Target, exodeoxyribonuclease 7 small subunit from a Chloroflexota bacterium: MSEALTFEDALAQLEKIVERLQQSDVPLEEAVALYKRGTELARHSETLLSNAELQVQQLTSAVQETFAQYSIAETEEDEAD

Starting antibody Fv, with each chain numbered sequentially: VH: QVQLQESGPGLVAPSQSLSITCTVSGFSLTDYAVNWVRQPPGKGLEWLGMIDYDGDTYYNSALKSRLSISKDNSKSQVFLKMNSLHTDDTARYYCARLNDSFLDYWGQGTTVTVSS VL: DIVLTQSPASLSASVGETVTITCRASGNNPIYTAWYQQKQGKSPQLLVYYVSLLADGVPSRFSGSGSGTQYSLKINSLQPDDFGSYYCQHYYDDIITFGGGTKLEIK

The predicted pose of the binder on its target:
């Protein structure tokens, strides 16, 4: 099991597993094993996404502090999403 | 575009050492393990070992005493060394990328002949 | 160590036939089986992973299945491009094992 699997590969594999599980005639042993692997891939994807979100929050905070340092307050009339 | 390419010596004498380089592109060695697989002429595939994203190595137990795998992440290169060559080590040597539990991309292979 | 016993070692078949190649593992690892195709003079190519999932670009006439320690690759309606060698593979505890291979030849 690769700990370094990229988010894109993990998501692609998860999508394929879901497609297989939605088919008729999946043997129970295979379905259980695919379900277990699918939950592992989902957790891995969530971890990668959570780490990316943290990095974005840290960058956003640094940018906001920089702008406050240089008094750029007049440029933020509307808080865009 | 994921690519792997092996480069090796071609002909090597018995009892000498084999060194093969796998140069990769389209992915980082910090994201994927790379495996070495060989195929003697007219025979099947034999796994030799791998180096994972952290640099940990795993080897075929029958060959472990003669094998060493290393890498240089910054050069995108993986290295195979095999000592004490025998004529039975004549084979095509492949490197291949591990995606979780399967080898999704393979190099073209390089032929190594061990002969006097 | 897992041993993979693949059968048959060689197989002759005609275009349009359906063939099945089997692989038996000495230990149980229910989802970490893959299949590879190797055409003459070429590198192996992934066909199937996780027992039954087709790699991208692989035609639906290929199918994988397995239960317990027995795994199969089925090829429906053989095409001329399907002739070559086929290998099963297991992954367990950072070790890869290949089956002995099956050479599929045109009759």

All structures and binding effects described here were predicted by a model, and none was measured.

## Round 1

The mutation heavy D31Y replaced an aspartate in CDR-H1 that rested against target Thr6. Predicted affinity was lower. The variant could not be placed reliably on the target, perhaps because this site had little room for an aromatic ring.

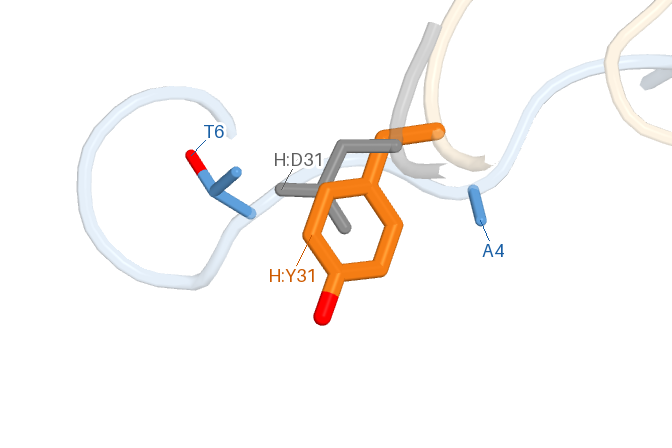
Heavy D31Y near target Ala4 and Thr6, with the old side chain gray, the new one orange and target residues blue. Throughout, dashed lines are the polar contacts of just the one model drawn; the description keeps to bonds found in a majority of the models.

## Round 2

Light I31F altered a CDR-L1 isoleucine that lay against target Ala33 and Arg37. The variant outperformed the starting design in silico and became the best design so far. Phe31 kept these contacts and also reached target Leu34, suggesting that the broader ring covered this largely nonpolar helical patch more fully. Elsewhere, heavy Asn99 gained contact with target Asp9 and light Leu53 with target Leu34, while light Ser52 lost a hydrogen bond to target Arg20.

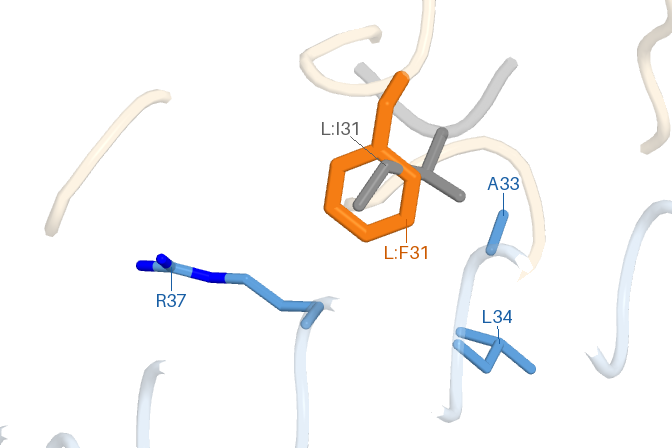
Light I31F with target Ala33, Leu34 and Arg37.

## Round 3

In CDR-H2, heavy Y53H exchanged a tyrosine that touched target Ala4. Predicted affinity was essentially unchanged, and the mutation was not kept. His53 contacted target Glu3 as well as Ala4, while a backbone hydrogen bond from light Gly68 to target Glu29 disappeared. Either ring seemed adequate beside the target's N-terminal segment.

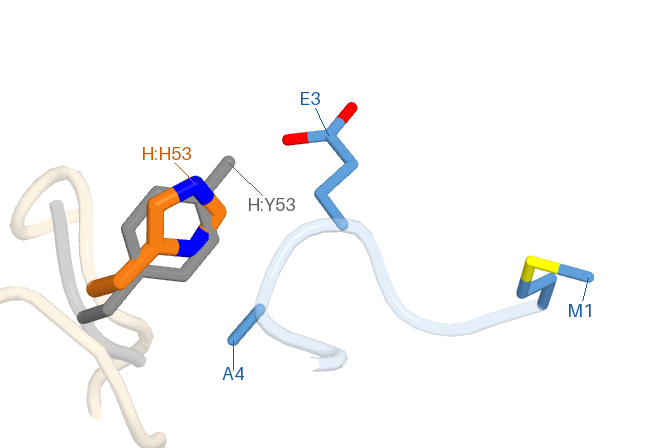
Heavy Y53H beside target Met1, Glu3 and Ala4.

## Round 4

Heavy N99I was combined with light Y32E/S52K/Y92D. Heavy Asn99 had touched target Asp9 and hydrogen-bonded to Gln13. Light Tyr32 had lain against and hydrogen-bonded to target Arg37, light Ser52 had hydrogen-bonded to target Glu30, and light Tyr92 had no consistent contact. The variant was predicted to bind far more weakly and was discarded. No dependable binding mode emerged. Disruption of the polar contacts was a plausible cause, but the individual effects could not be separated.

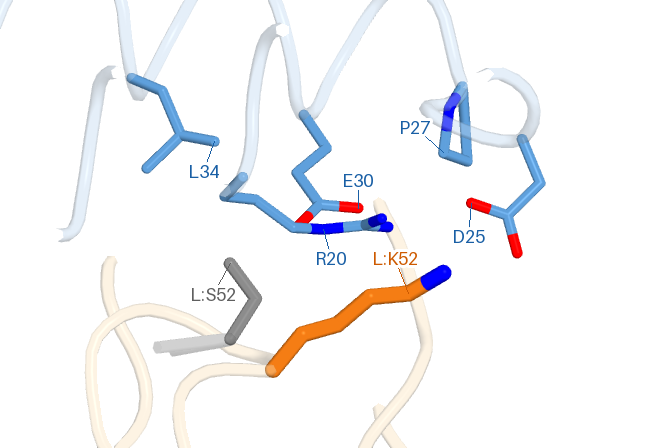
Light S52K near target Arg20, Glu30 and Leu34.

## Round 5

Light D56W/D94W replaced Asp56 in CDR-L2, which formed a salt bridge with target Lys16, and Asp94 in CDR-L3, which had no stable contact. The pair underperformed by a wide margin in silico. Its placement was uncertain. Tryptophan cannot form the salt bridge, although the added bulk at either site may also have mattered.

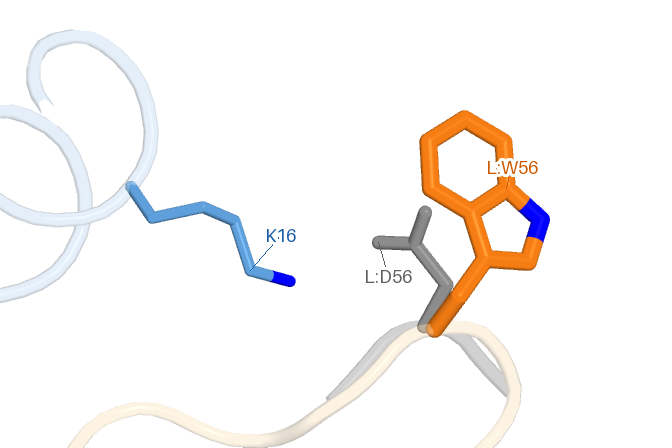
Light D56W, overlaid on the earlier design's pose, with target Lys16.

## Round 6

Heavy Y53H returned alongside the CDR-L2 mutations light V51I/S52Y/L53I. Heavy Tyr53 had touched target Ala4, and light Val51 had no regular partner. Light Ser52 had hydrogen-bonded to target Glu30, while light Leu53 had nestled against target Lys16, Ile17, Arg20 and Leu34. Predicted affinity was higher, making this the best design so far.

Light Tyr52 traded the hydrogen bond for packing against target Glu30 and Leu34. The other mutated positions kept their contact patterns, and the light Gly68 bond to target Glu29 was lost. Extra coverage of Leu34 offered a possible explanation, but none of the light-chain mutations was tested alone.

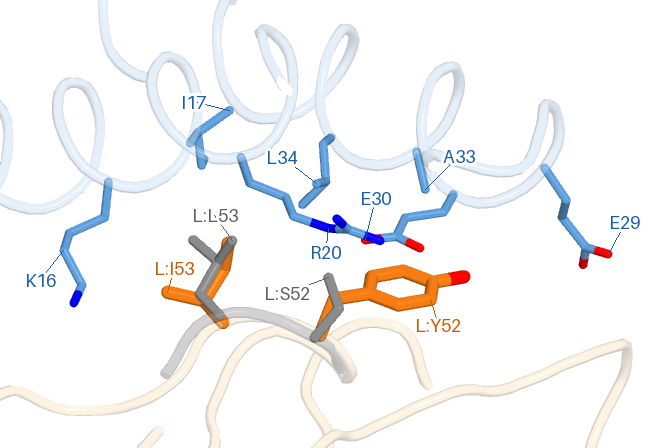
Light S52Y/L53I with target Lys16, Ile17, Arg20, Glu30 and Leu34.

## Round 7

This round introduced light Y49E/Y50L/Y52D/D94Q. Framework Tyr49 had touched target Gln13. Light Tyr50 had packed against target Gln13, Ile17 and Arg37, with hydrogen bonds to Gln13 and Arg37. Light Tyr52 had covered target Glu30 and Leu34, and light Asp94 had no lasting contact. Predicted affinity was much lower, and the set was dropped. The model found no convincing arrangement, possibly because much of the aromatic surface was gone and an aspartate now stood near target Glu30.

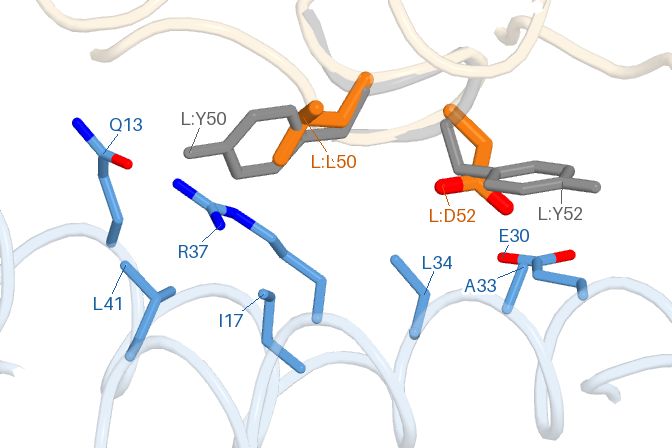
Light Y50L/Y52D, overlaid on the earlier design's pose, with target Gln13, Ile17, Glu30, Leu34 and Arg37.

## Round 8

Heavy D52S changed a CDR-H2 aspartate with no persistent target contact. The variant performed about as well in silico as the best design so far and was not adopted. Serine did not engage the target either, consistent with a minor role for this position.

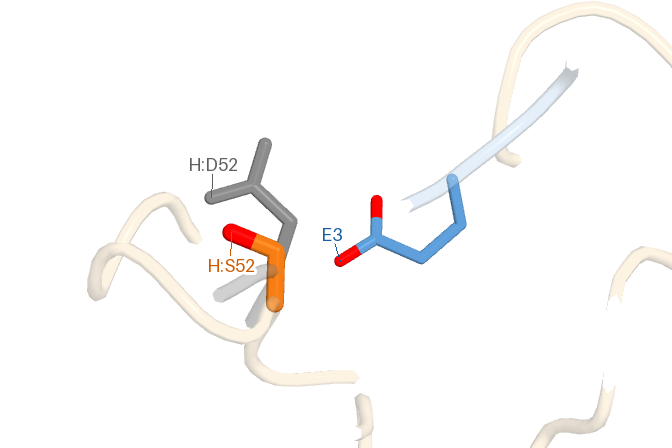
Heavy D52S near target Glu3.

## Round 9

Light Y50H singled out the tyrosine that hydrogen-bonded to target Gln13 and Arg37 and packed against both and Ile17. The variant was predicted to bind far more weakly. It could not be positioned with confidence. Histidine is shorter and lacks the phenolic hydroxyl, so it probably could not span the same residues across the target's helices.

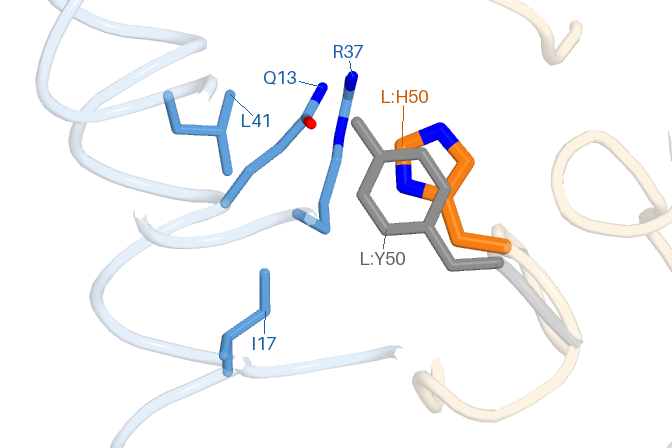
Light Y50H with target Gln13, Ile17, Arg37 and Leu41.

## Round 10

In CDR-L3, light D93V replaced an aspartate that did not consistently touch the target. Predicted affinity was lower, so the aspartate stayed. Valine made no stable contact either, and heavy Asp31 regained contact with target Thr6. These contacts did not explain the decline.

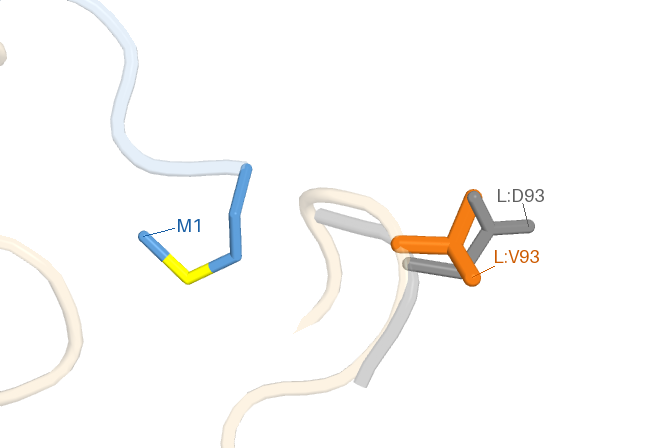
Light D93V near target Met1.

## Round 11

Light Y32H/D56N altered Tyr32, which lay against and hydrogen-bonded to target Arg37, and Asp56, the salt-bridge partner of target Lys16. This pair underperformed in silico and was set aside. Light His32 only grazed Arg37, and light Asn56 retained a hydrogen bond to Lys16 without the charge pairing. A looser hold on either basic residue could have been responsible.

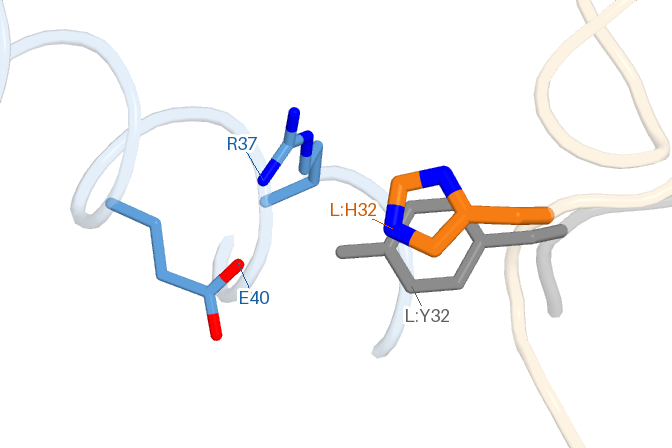
Light Y32H with target Arg37 and Glu40.

## Round 12

Light P30S/Y91I replaced Pro30 in CDR-L1, by then without a steady contact, and Tyr91 in CDR-L3, which brushed target Met1 and Ser2. The variant was predicted to bind more tightly and became the best design so far. Neither new residue engaged the target consistently, although heavy Asp31 again met target Thr6. The contacts gave no clear explanation, and an indirect effect on loop shape was possible.

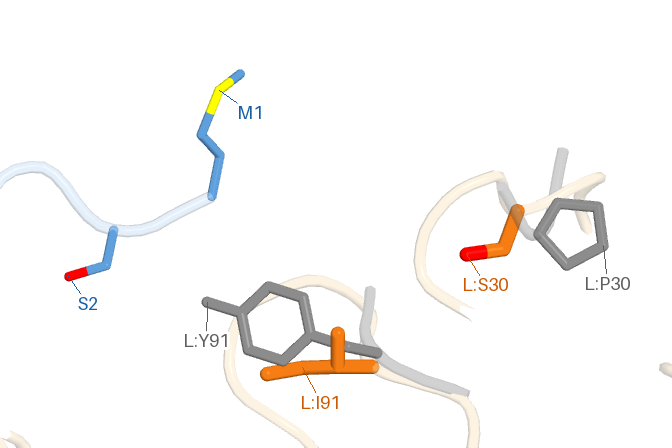
Light P30S/Y91I with target Met1 and Ser2.

## Round 13

Heavy D31Y/N99E/D100N was paired with light L54F. Heavy Asp31 had touched target Thr6, and heavy Asn99 had contacted target Asp9 and Gln13. Heavy Asp100 had rested on target Leu5 and formed a salt bridge with Arg37, while the light Leu54 backbone had hydrogen-bonded to target Lys16. The combination fell far short in silico. No reliable complex was obtained. D31Y had already been unfavorable alone; losing the salt bridge and placing glutamate near target Asp9 may have added to the cost.

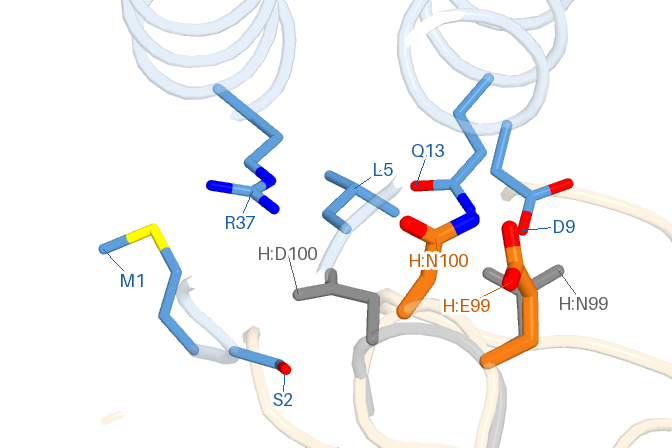
Heavy N99E/D100N, overlaid on the earlier design's pose, with target Leu5, Asp9, Gln13 and Arg37.

## Round 14

Heavy N99R/D100L and light Y32H/Y49W were applied together. In CDR-H3, Asn99 had engaged target Asp9 and Gln13, and Asp100 target Leu5 and Arg37. Light Tyr32 had also held Arg37, and light Tyr49 had skimmed target Gln13 and Lys16. Predicted affinity was sharply lower, and the mutations were rejected. The binding geometry was unresolved. Removing both the carboxylate and a tyrosine from around Arg37 plausibly contributed, though neither change was isolated.

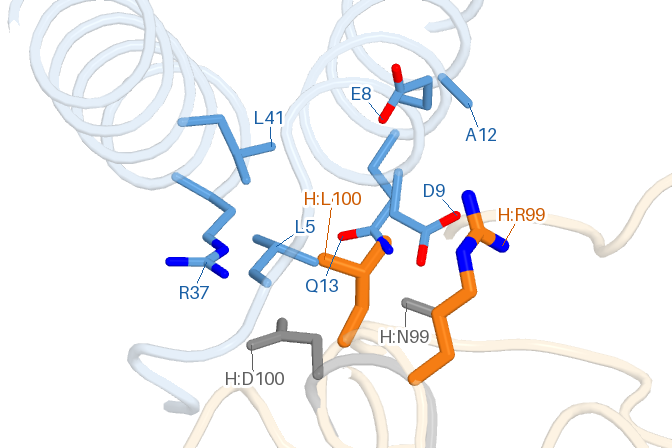
Heavy N99R/D100L, overlaid on the earlier design's pose, with target Leu5, Asp9, Gln13 and Arg37.

## Round 15

Light Y50V/L54Y replaced the tyrosine spanning target Gln13, Ile17 and Arg37, and the leucine whose backbone bonded to target Lys16. Much weaker binding was predicted, and neither mutation was kept. The model settled on no clear orientation. As with leucine and histidine earlier, valine at light position 50 probably lacked tyrosine's reach, although L54Y may have shared the blame.

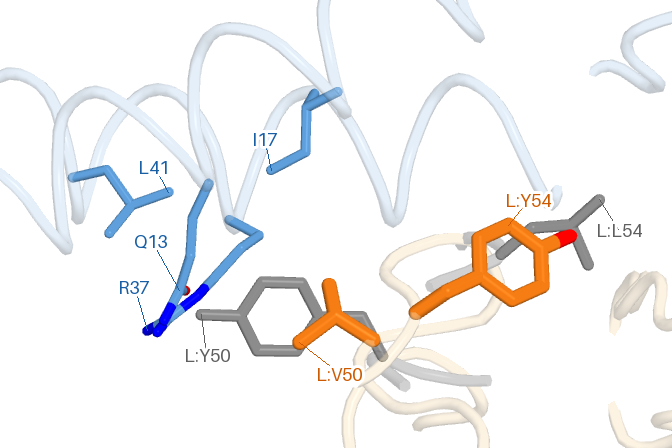
Light Y50V/L54Y with target Gln13, Ile17, Arg37 and Leu41.

## Round 16

Heavy D31S/N99S/F102I accompanied light I53Y. Heavy Asp31 had touched target Thr6, heavy Asn99 target Asp9 and Gln13, and heavy Phe102 target Gln13. Light Ile53 had sat among target Lys16, Ile17, Arg20 and Leu34. The variant underperformed heavily in silico and was not retained. It yielded no trustworthy placement. Smaller side chains around Gln13, or crowding by light Tyr53, could each have contributed.

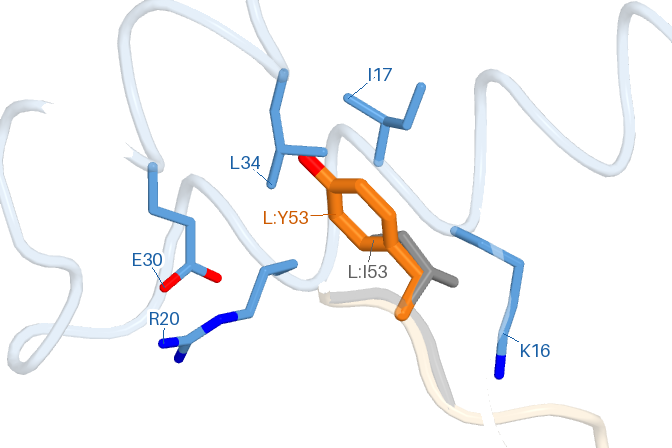
Light I53Y, overlaid on the earlier design's pose, with target Lys16, Ile17, Arg20 and Leu34.

## Final design and target preferences

The best design overall came from round 12 and carried heavy Y53H and light P30S/I31F/V51I/S52Y/L53I/Y91I. Its predicted affinity was far higher than that of the starting design, with moderate confidence in the modelled interface.

Final sequence: VH: QVQLQESGPGLVAPSQSLSITCTVSGFSLTDYAVNWVRQPPGKGLEWLGMIDHDGDTYYNSALKSRLSISKDNSKSQVFLKMNSLHTDDTARYYCARLNDSFLDYWGQGTTVTVSS VL: DIVLTQSPASLSASVGETVTITCRASGNNSFYTAWYQQKQGKSPQLLVYYIYILADGVPSRFSGSGSGTQYSLKINSLQPDDFGSYYCQHIYDDIITFGGGTKLEIK

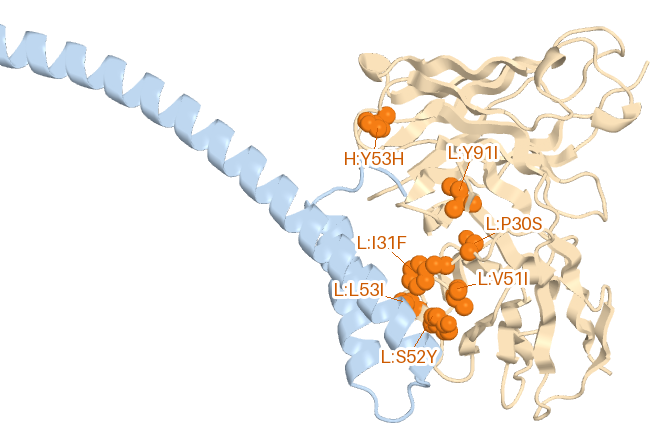
The final complex, with the target pale blue, the binder pale orange and side chains that differ from the start as orange spheres.

The predictions favored a binder that combined polar contacts to target Gln13 and Arg37 with nonpolar coverage of Ile17, Ala33 and Leu34. Single mutations supported tyrosine at light 50, bridging Gln13 and Arg37, and phenylalanine at light 31, extending onto Leu34. Grouped mutations suggested tyrosine at light 52 and a branched aliphatic residue at light 53 for the adjoining surface.

Also on grouped evidence, the predictions favored aspartates at heavy 100 and light 56, opposite target Arg37 and Lys16, with light Tyr32 beside Arg37 and heavy Asn99 and Phe102 at Gln13. Heavy positions 52 and 53 tolerated the substitutions tried. The changes to avoid were smaller residues at light 50, tyrosine at heavy 31, valine at light 93, and combinations that removed the salt bridges or stripped the polar contacts around target Gln13 and Arg37.